Q: Which surface of the target does this binder cover?

A: It covers a largely nonpolar helical patch and neighboring polar loops on a TusE/DsrC/DsvC family sulfur relay protein from Gammaproteobacteria. All structures and binding effects here are computed predictions, not laboratory measurements.

Q: The target sequence is: MMNENAEDRALVRQVLGLGGNLDQLDPWDEEVARRKAAEEGLELTEDHWTVLHFLRAQYDAHGDELKATKLIRELSERFKDKGGKKYLYELFPKGPISQGSRIAGIPAPEGADDPHFGSVH

The starting minibinder, of 66 residues, is: SLLSGRPLNKRERRAQREGAYRAYGWYMQGRSNPEILRLLRRAGNSRESARLQLKAARIMARWAAQ

In silico complex, binder last:
Amino acid sequence: MMNENAEDRALVRQVLGLGGNLDQLDPWDEEVARRKAAEEGLELTEDHWTVLHFLRAQYDAHGDELKATKLIRELSERFKDKGGKKYLYELFPKGPISQGSRIAGIPAPEGADDPHFGSVH
Amino acid sequence: SLLSGRPLNKRERRAQREGAYRAYGWYMQGRSNPEILRLLRRAGNSRESARLQLKAARIMARWAAQ
Repeated sequence: MMNENAEDRALVRQVLGLGGNLDQLDPWDEEVARRKAAEEGLELTEDHWTVLHFLRAQYDAHGDELKATKLIRELSERFKDKGGKKYLYELFPKGPISQGSRIAGIPAPEGADDPHFGSVH
Repeated sequence: SLLSGRPLNKRERRAQREGAYRAYGWYMQGRSNPEILRLLRRAGNSRESARLQLKAARIMARWAAQ
């Protein structure tokens, strides 16, 4: 193989939108997440972590191709036994996708505008 | 992000990925680099995006040859 290098791999991954999108973001760990949540008045429970890790995994795999409507639908099904979408808004009062993305340190998915406008129906 | 920390939007990312795969197909068919760039530009890609798409296509072709 003639000199495959990290720059070539990074360029192709970026152009194709392949996984590893989290590598382009600022570092994130439990301490960062708890600080961001506290700034918005939230204490993170096990169910909050489930949502945050889901959002980060989806962004890592798909980048900016995610839509808030798809994510809220999938999360609502995952929490169906606890009330689905209603429960998600109890966990994240400012919006499970919008507020969740801020705390997860990822860019807001398409359609995750101010929850008062109902962008994430 | 390539522009002041802003990630590419959905349309830009889709166009970039589609352009790279189209360029790869044309490259493997033996079309010249200038012809591929013209086709990508006609599809609506900027000059810079078309160059990136072709560069990615050529790298993928090099990997496929090994």

How do they meet?

A: The binder's third helix rests on target Asp8, Arg9, Leu11, Val12, Val15 and Leu16. In its first helix, Lys10 and Arg17 form salt bridges with target Glu110 and Glu65, respectively. Every change is made to the best binder so far, called the template.

Q: What does changing lysine 10 to asparagine do?

A: The variant ranks far higher and becomes the template. The Glu110 salt bridge gives way to hydrogen bonds with target Asp64 and the backbone of His62. The binder shifts, losing its Glu65 salt bridge but bringing its loop against target Gln24 and Asp64. A short amide that both donates and accepts hydrogen bonds seems to suit this spot.

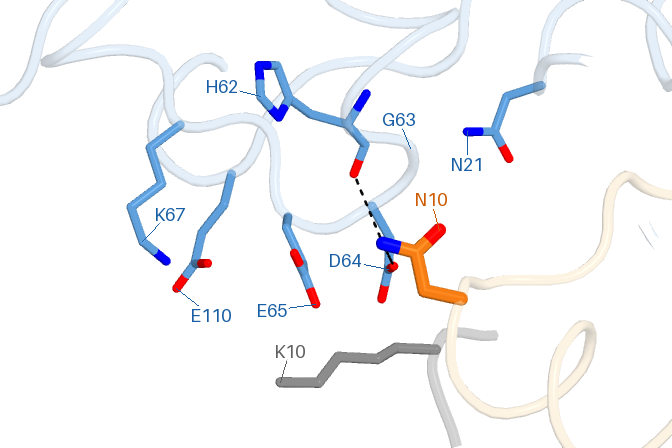
Lysine 10 to asparagine near target His62, Asp64 and Glu110, with the old side chain gray, the new one orange and target residues blue. Each close-up shows one of several predicted models, with close polar atoms joined by dashes; the text counts only contacts that most of the models share.

Q: What about asparagine 10 back to lysine, with tryptophan 63 to leucine?

A: This is far less likely to bind, by the model, and has no reliable placement. In the template, Asn10 bonds to target His62 and Asp64, while Trp63 covers target Asp8, Arg9 and Val12. Lysine has already fared worse at position 10, so the cost of replacing tryptophan is unclear.

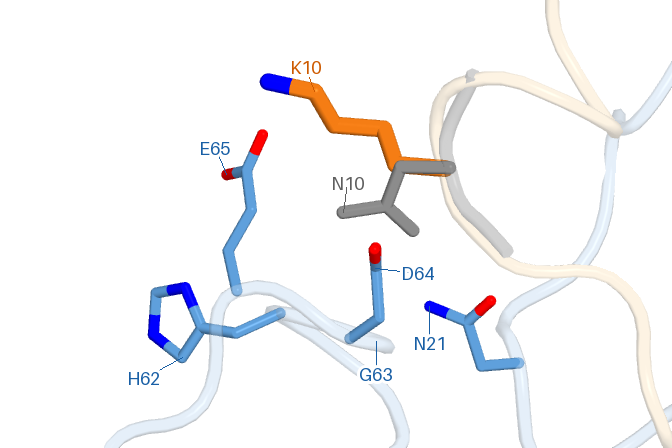
Asparagine 10 to lysine, overlaid on the template's pose near target His62 and Asp64.

Q: And arginine 13 to threonine?

A: It ranks far lower. Arg13, in the first helix, hydrogen bonds to target Asn21 and the Gly19 backbone and lies against Gln24. Threonine, probably too short to do this, only grazes target Val15. The binder shifts, and its loop leaves target Gln24 and Leu25.

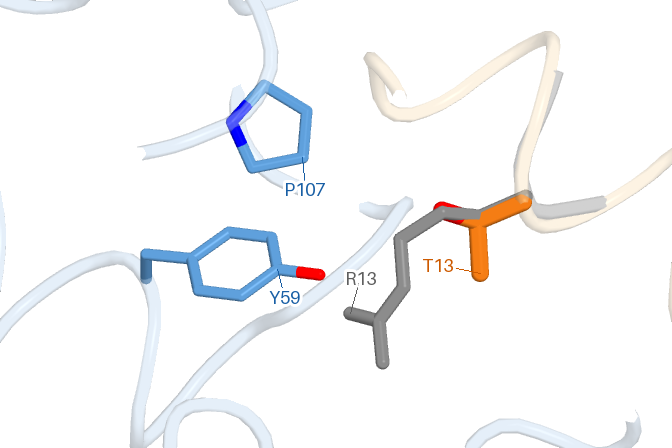
Arginine 13 to threonine, with the template overlaid on the new pose near target Tyr59 and Pro107.

Q: How about leucine 2 to tryptophan with isoleucine 59 to lysine?

A: The pair is predicted to destabilize the complex greatly. Leu2, in the binder's opening loop, touches target Leu11, and Ile59, in the third helix, sits on target Asp8 and Val12. The variant's position is uncertain; either added bulk or a charge beside Val12 could be responsible.

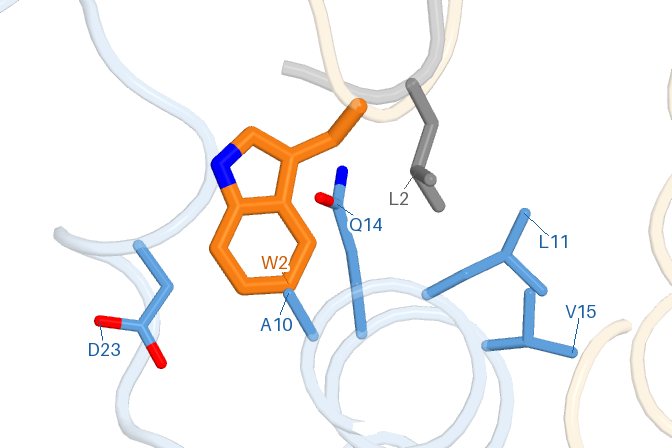
Leucine 2 to tryptophan, overlaid on the template's pose near target Leu11 and Gln14.

Q: What of leucine 2 to glutamine with arginine 13 to histidine?

A: The variant ranks far worse, with no dependable bound arrangement. Glutamine puts a polar group by target Leu11, and histidine probably cannot match arginine's reach to target Gly19 and Asn21. Their effects cannot be separated.

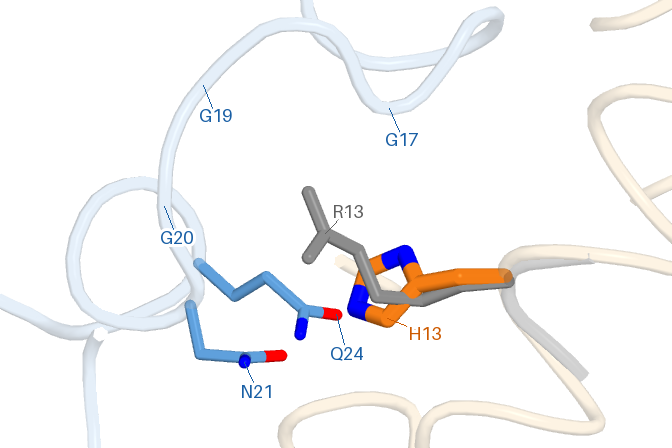
Arginine 13 to histidine, overlaid on the template's pose near target Gly19 and Asn21.

Q: And leucine 8 to proline with asparagine 10 to glutamine?

A: Together they are expected to reduce affinity sharply. Leu8's backbone hydrogen bond to target Gln24 disappears, and Gln10 merely brushes target Glu65 instead of bonding to His62 and Asp64. The binder shifts and sheds loop contacts, though its Arg17 gains a bond to the target's Leu16 backbone. Proline's missing backbone hydrogen and glutamine's extra length are both plausible causes.

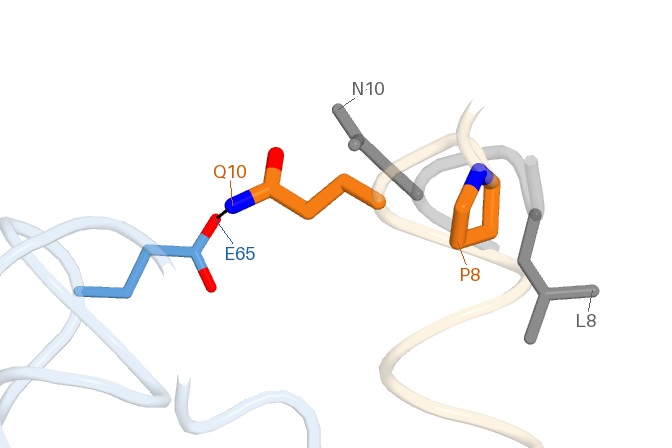
Leucine 8 to proline and asparagine 10 to glutamine, with the template overlaid on the new pose near target Glu65.

Q: How does arginine 17 to tyrosine fare?

A: By the model, it is much less likely to bind. Arg17 lies against target Leu16, and a rigid ring may fit there less well than a flexible chain, but no trustworthy pose is available to confirm that.

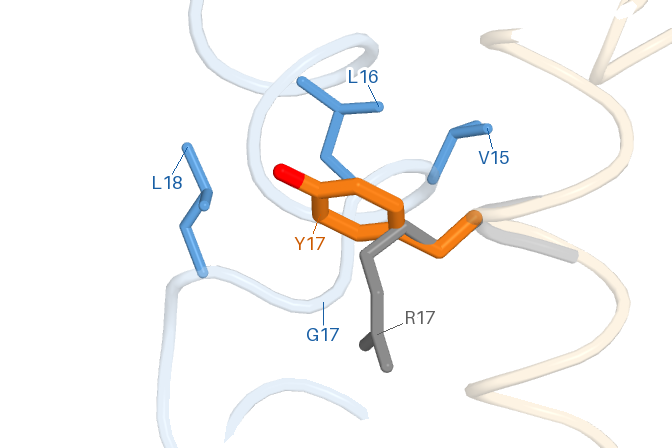
Arginine 17 to tyrosine, overlaid on the template's pose near target Leu16.

Q: What about asparagine 10 to histidine?

A: It ranks far lower. Histidine still touches target Asp64 but makes none of asparagine's hydrogen bonds. The binder's loop also lets go of target Gln24, and its Arg13 loses target Gly19. Asparagine's exact geometry appears to matter more than polarity alone.

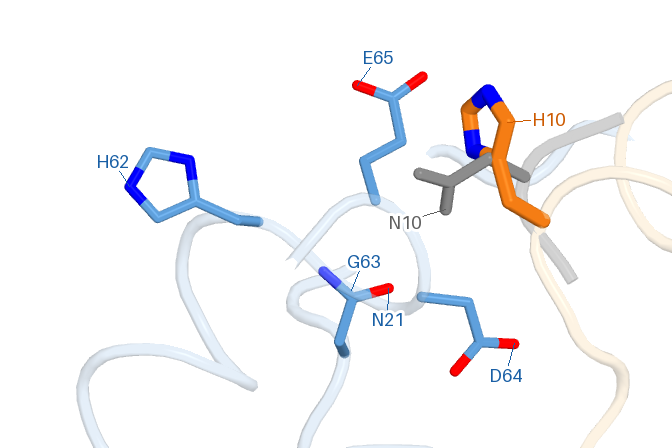
Asparagine 10 to histidine beside target His62, Asp64 and Glu65.

Q: And proline 7 to alanine?

A: This is predicted to destabilize the complex substantially. Pro7 rests on target Gln24 and Leu25, whereas alanine reaches only Gln24. Binder Asn9 and Asn10 lose interactions with target Asp64, although Arg17 gains a bond to the target's Leu16 backbone. Proline's ring may both supply surface and hold the loop in shape.

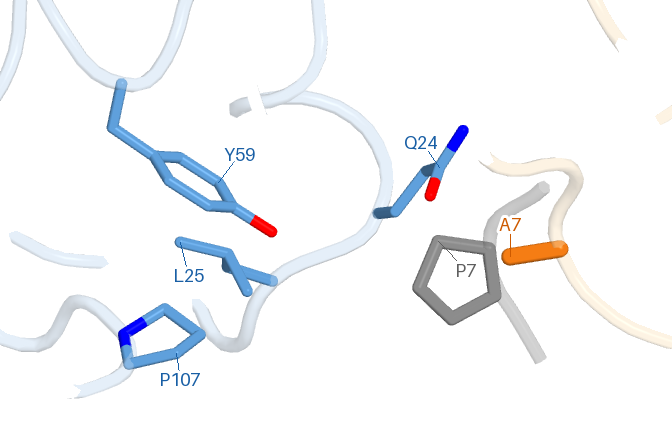
Proline 7 to alanine beside target Gln24 and Leu25.

Q: What does isoleucine 59 to threonine do?

A: A large drop in affinity is expected, and the binder finds no convincing position. Threonine is branched like isoleucine but smaller and polar, which suggests that the contact with target Asp8 and Val12 depends on nonpolar surface.

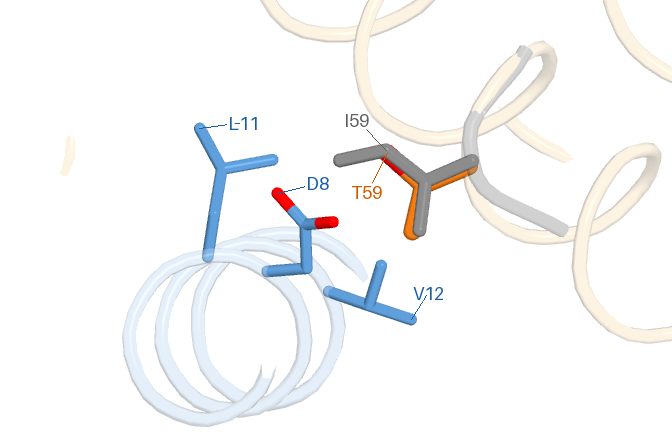
Isoleucine 59 to threonine, overlaid on the template's pose near target Asp8 and Val12.

Q: How about asparagine 9 to threonine with isoleucine 59 to leucine?

A: The variant ranks far better, and both changes enter the template. Thr9 touches target Asp64 as asparagine does, and Leu59 keeps isoleucine's partners, target Asp8 and Val12. Binder Asn10 stops packing against Asp64 but retains its hydrogen bonds. These contacts do not explain the gain, and neither change can be credited alone.

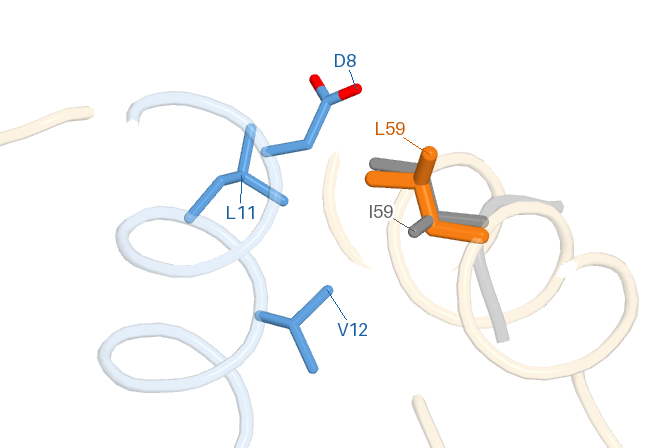
Isoleucine 59 to leucine beside target Asp8, Leu11 and Val12.

Q: And leucine 8 to phenylalanine with arginine 62 to lysine?

A: It ranks about the same, so the template stays. Phe8 keeps the bond to target Gln24, presumably because that bond uses the backbone. Lys62, in the third helix, gives up only a marginal contact with target Asp8, and binder Gln16 comes off target Val15.

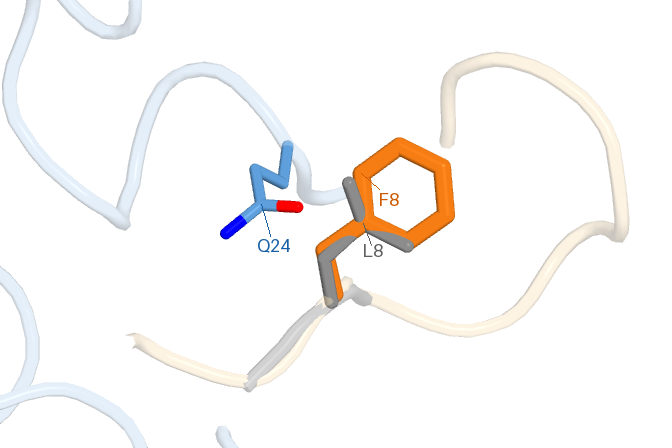
Leucine 8 to phenylalanine beside target Gln24.

Q: What of serine 1 to valine with arginine 13 to histidine?

A: Binding is far less likely, by the model, and the placement is unresolved. Ser1, at the binder's tip, only skims target Gln14 and Gln24. Losing Arg13's bonds to target Gly19 and Asn21 is therefore the likelier cause, though it is not isolated here.

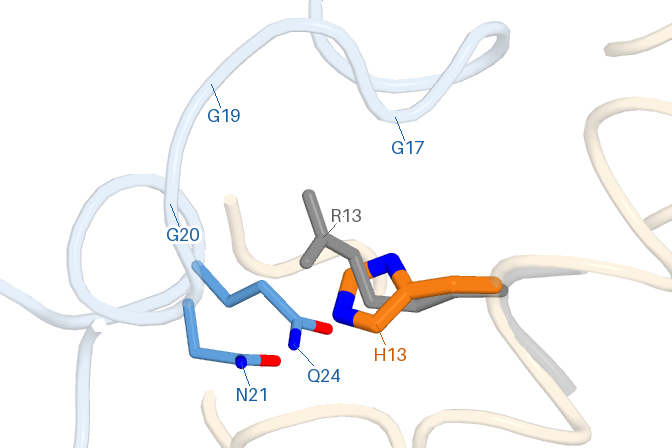
Arginine 13 to histidine, overlaid on the template's pose near target Gly19, Asn21 and Gln24.

Q: How about glutamine 16 to tyrosine with leucine 59 to aspartate?

A: The pair ranks far worse and yields no reliable pose. Gln16, in the first helix, lies on target Val15, where tyrosine adds bulk. Aspartate would bring negative charge beside target Asp8 and remove nonpolar cover from Val12. Either change could contribute.

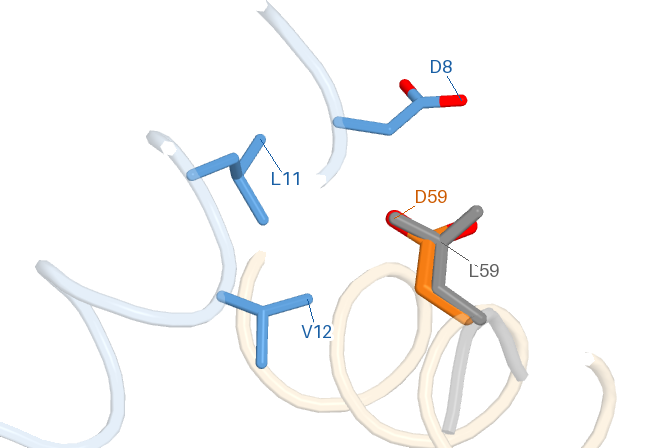
Leucine 59 to aspartate, overlaid on the template's pose near target Asp8 and Val12.

Q: And arginine 13 to lysine?

A: It is expected to reduce affinity greatly. Lysine keeps the hydrogen bond to target Asn21 and touches Gly17, but loses the Gly19 backbone bond and the packing against Asn21 and Gln24. Positive charge seems insufficient without arginine's long reach and flat, donor-rich tip.

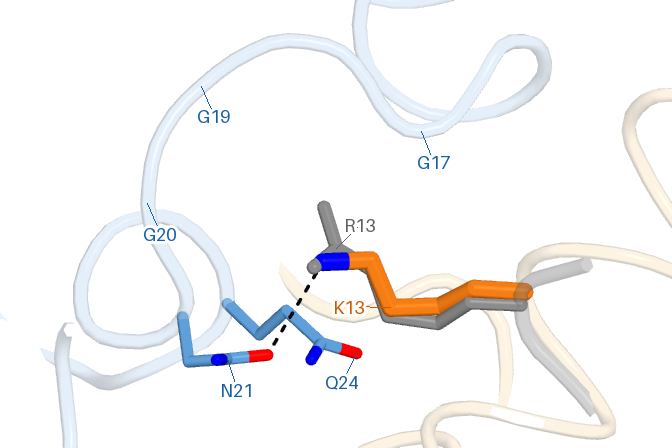
Arginine 13 to lysine beside target Gly17, Gly19 and Asn21.

Q: What about leucine 2 to histidine with leucine 52 to aspartate?

A: Strong destabilization is predicted, with no settled placement. Both leucines make only glancing contacts, Leu2 with target Leu11 and Gln14, and Leu52 with target Leu11 and Val15. Aspartate might suit that nonpolar patch poorly or disturb the binder's third helix, but the contacts leave the cause open.

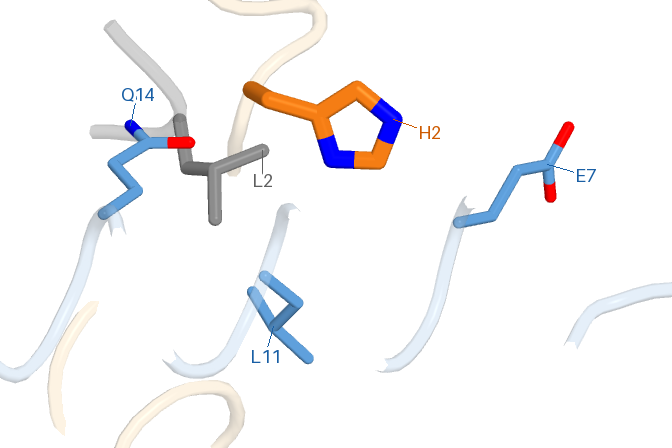
Leucine 2 to histidine near target Glu7, Leu11 and Gln14.

Q: And arginine 14 to isoleucine with glutamine 53 to valine?

A: This variant ranks far lower. Position 14, in the first helix, loses a faint contact with target Glu65, while position 53, in the third, still grazes target Val15. The binder shifts, setting its Ala56 on target Val12 and pulling its loop off target Gln24 and Leu25. Such slight contacts at the changed positions do not explain the movement.

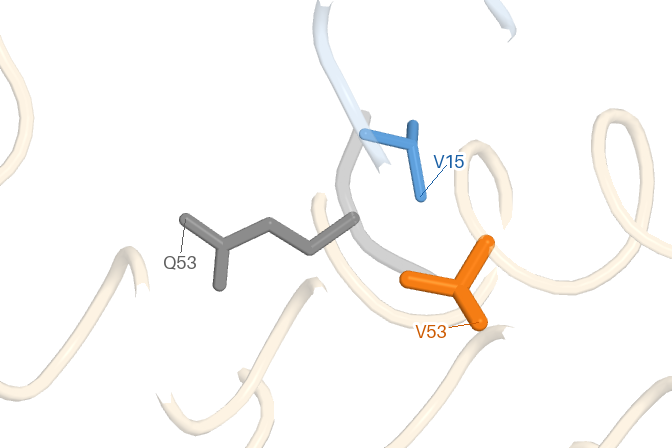
Glutamine 53 to valine beside target Val15.

Q: How does leucine 8 to valine with leucine 59 to phenylalanine fare?

A: It is much less likely to bind, by the model, and cannot be placed with confidence. Phenylalanine may be too bulky against target Asp8 and Val12, or branched valine may distort the backbone that bonds to target Gln24.

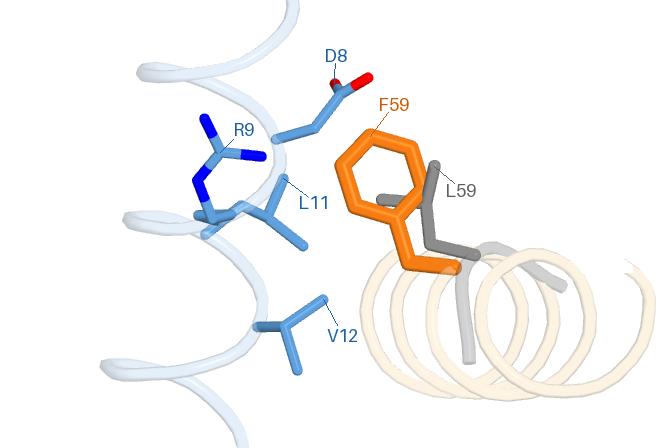
Leucine 59 to phenylalanine, overlaid on the template's pose near target Asp8 and Val12.

Q: Which design is best overall?

A: It combines lysine 10 to asparagine, asparagine 9 to threonine and isoleucine 59 to leucine, and ranks far above the start, with a confidently predicted interface. Its sequence is: SLLSGRPLTNRERRAQREGAYRAYGWYMQGRSNPEILRLLRRAGNSRESARLQLKAARLMARWAAQ

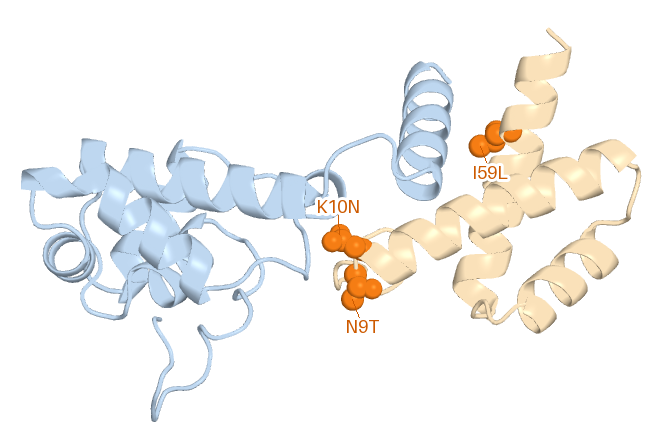
The final complex, with the target pale blue, the binder pale orange and the changed side chains as orange spheres.

Q: What does this target want from a binder?

A: The predictions favor precise hydrogen bonding beside a nonpolar patch. On the polar side, they favor binder Asn10 for target His62, Asp64 and Glu65, and binder Arg13 for target Gly19, Asn21 and Gln24. In the binder's loop, Pro7 covers target Gln24 and Leu25, Thr9 meets Asp64, and position 8 contributes its backbone.

Along the target's helix, the favored design sets a medium-sized aliphatic side chain, Leu59, against Asp8 and Val12. Binder Arg17, Tyr21, Lys55, Ala56, Met60 and Trp63 extend that surface, though most are not examined individually.

The predictions argue against even close substitutes at positions 10 and 13, alanine at 7, tyrosine at 17 and a small polar residue at 59. Charged or aromatic residues at 59 also look unfavorable, although that evidence comes only from paired changes.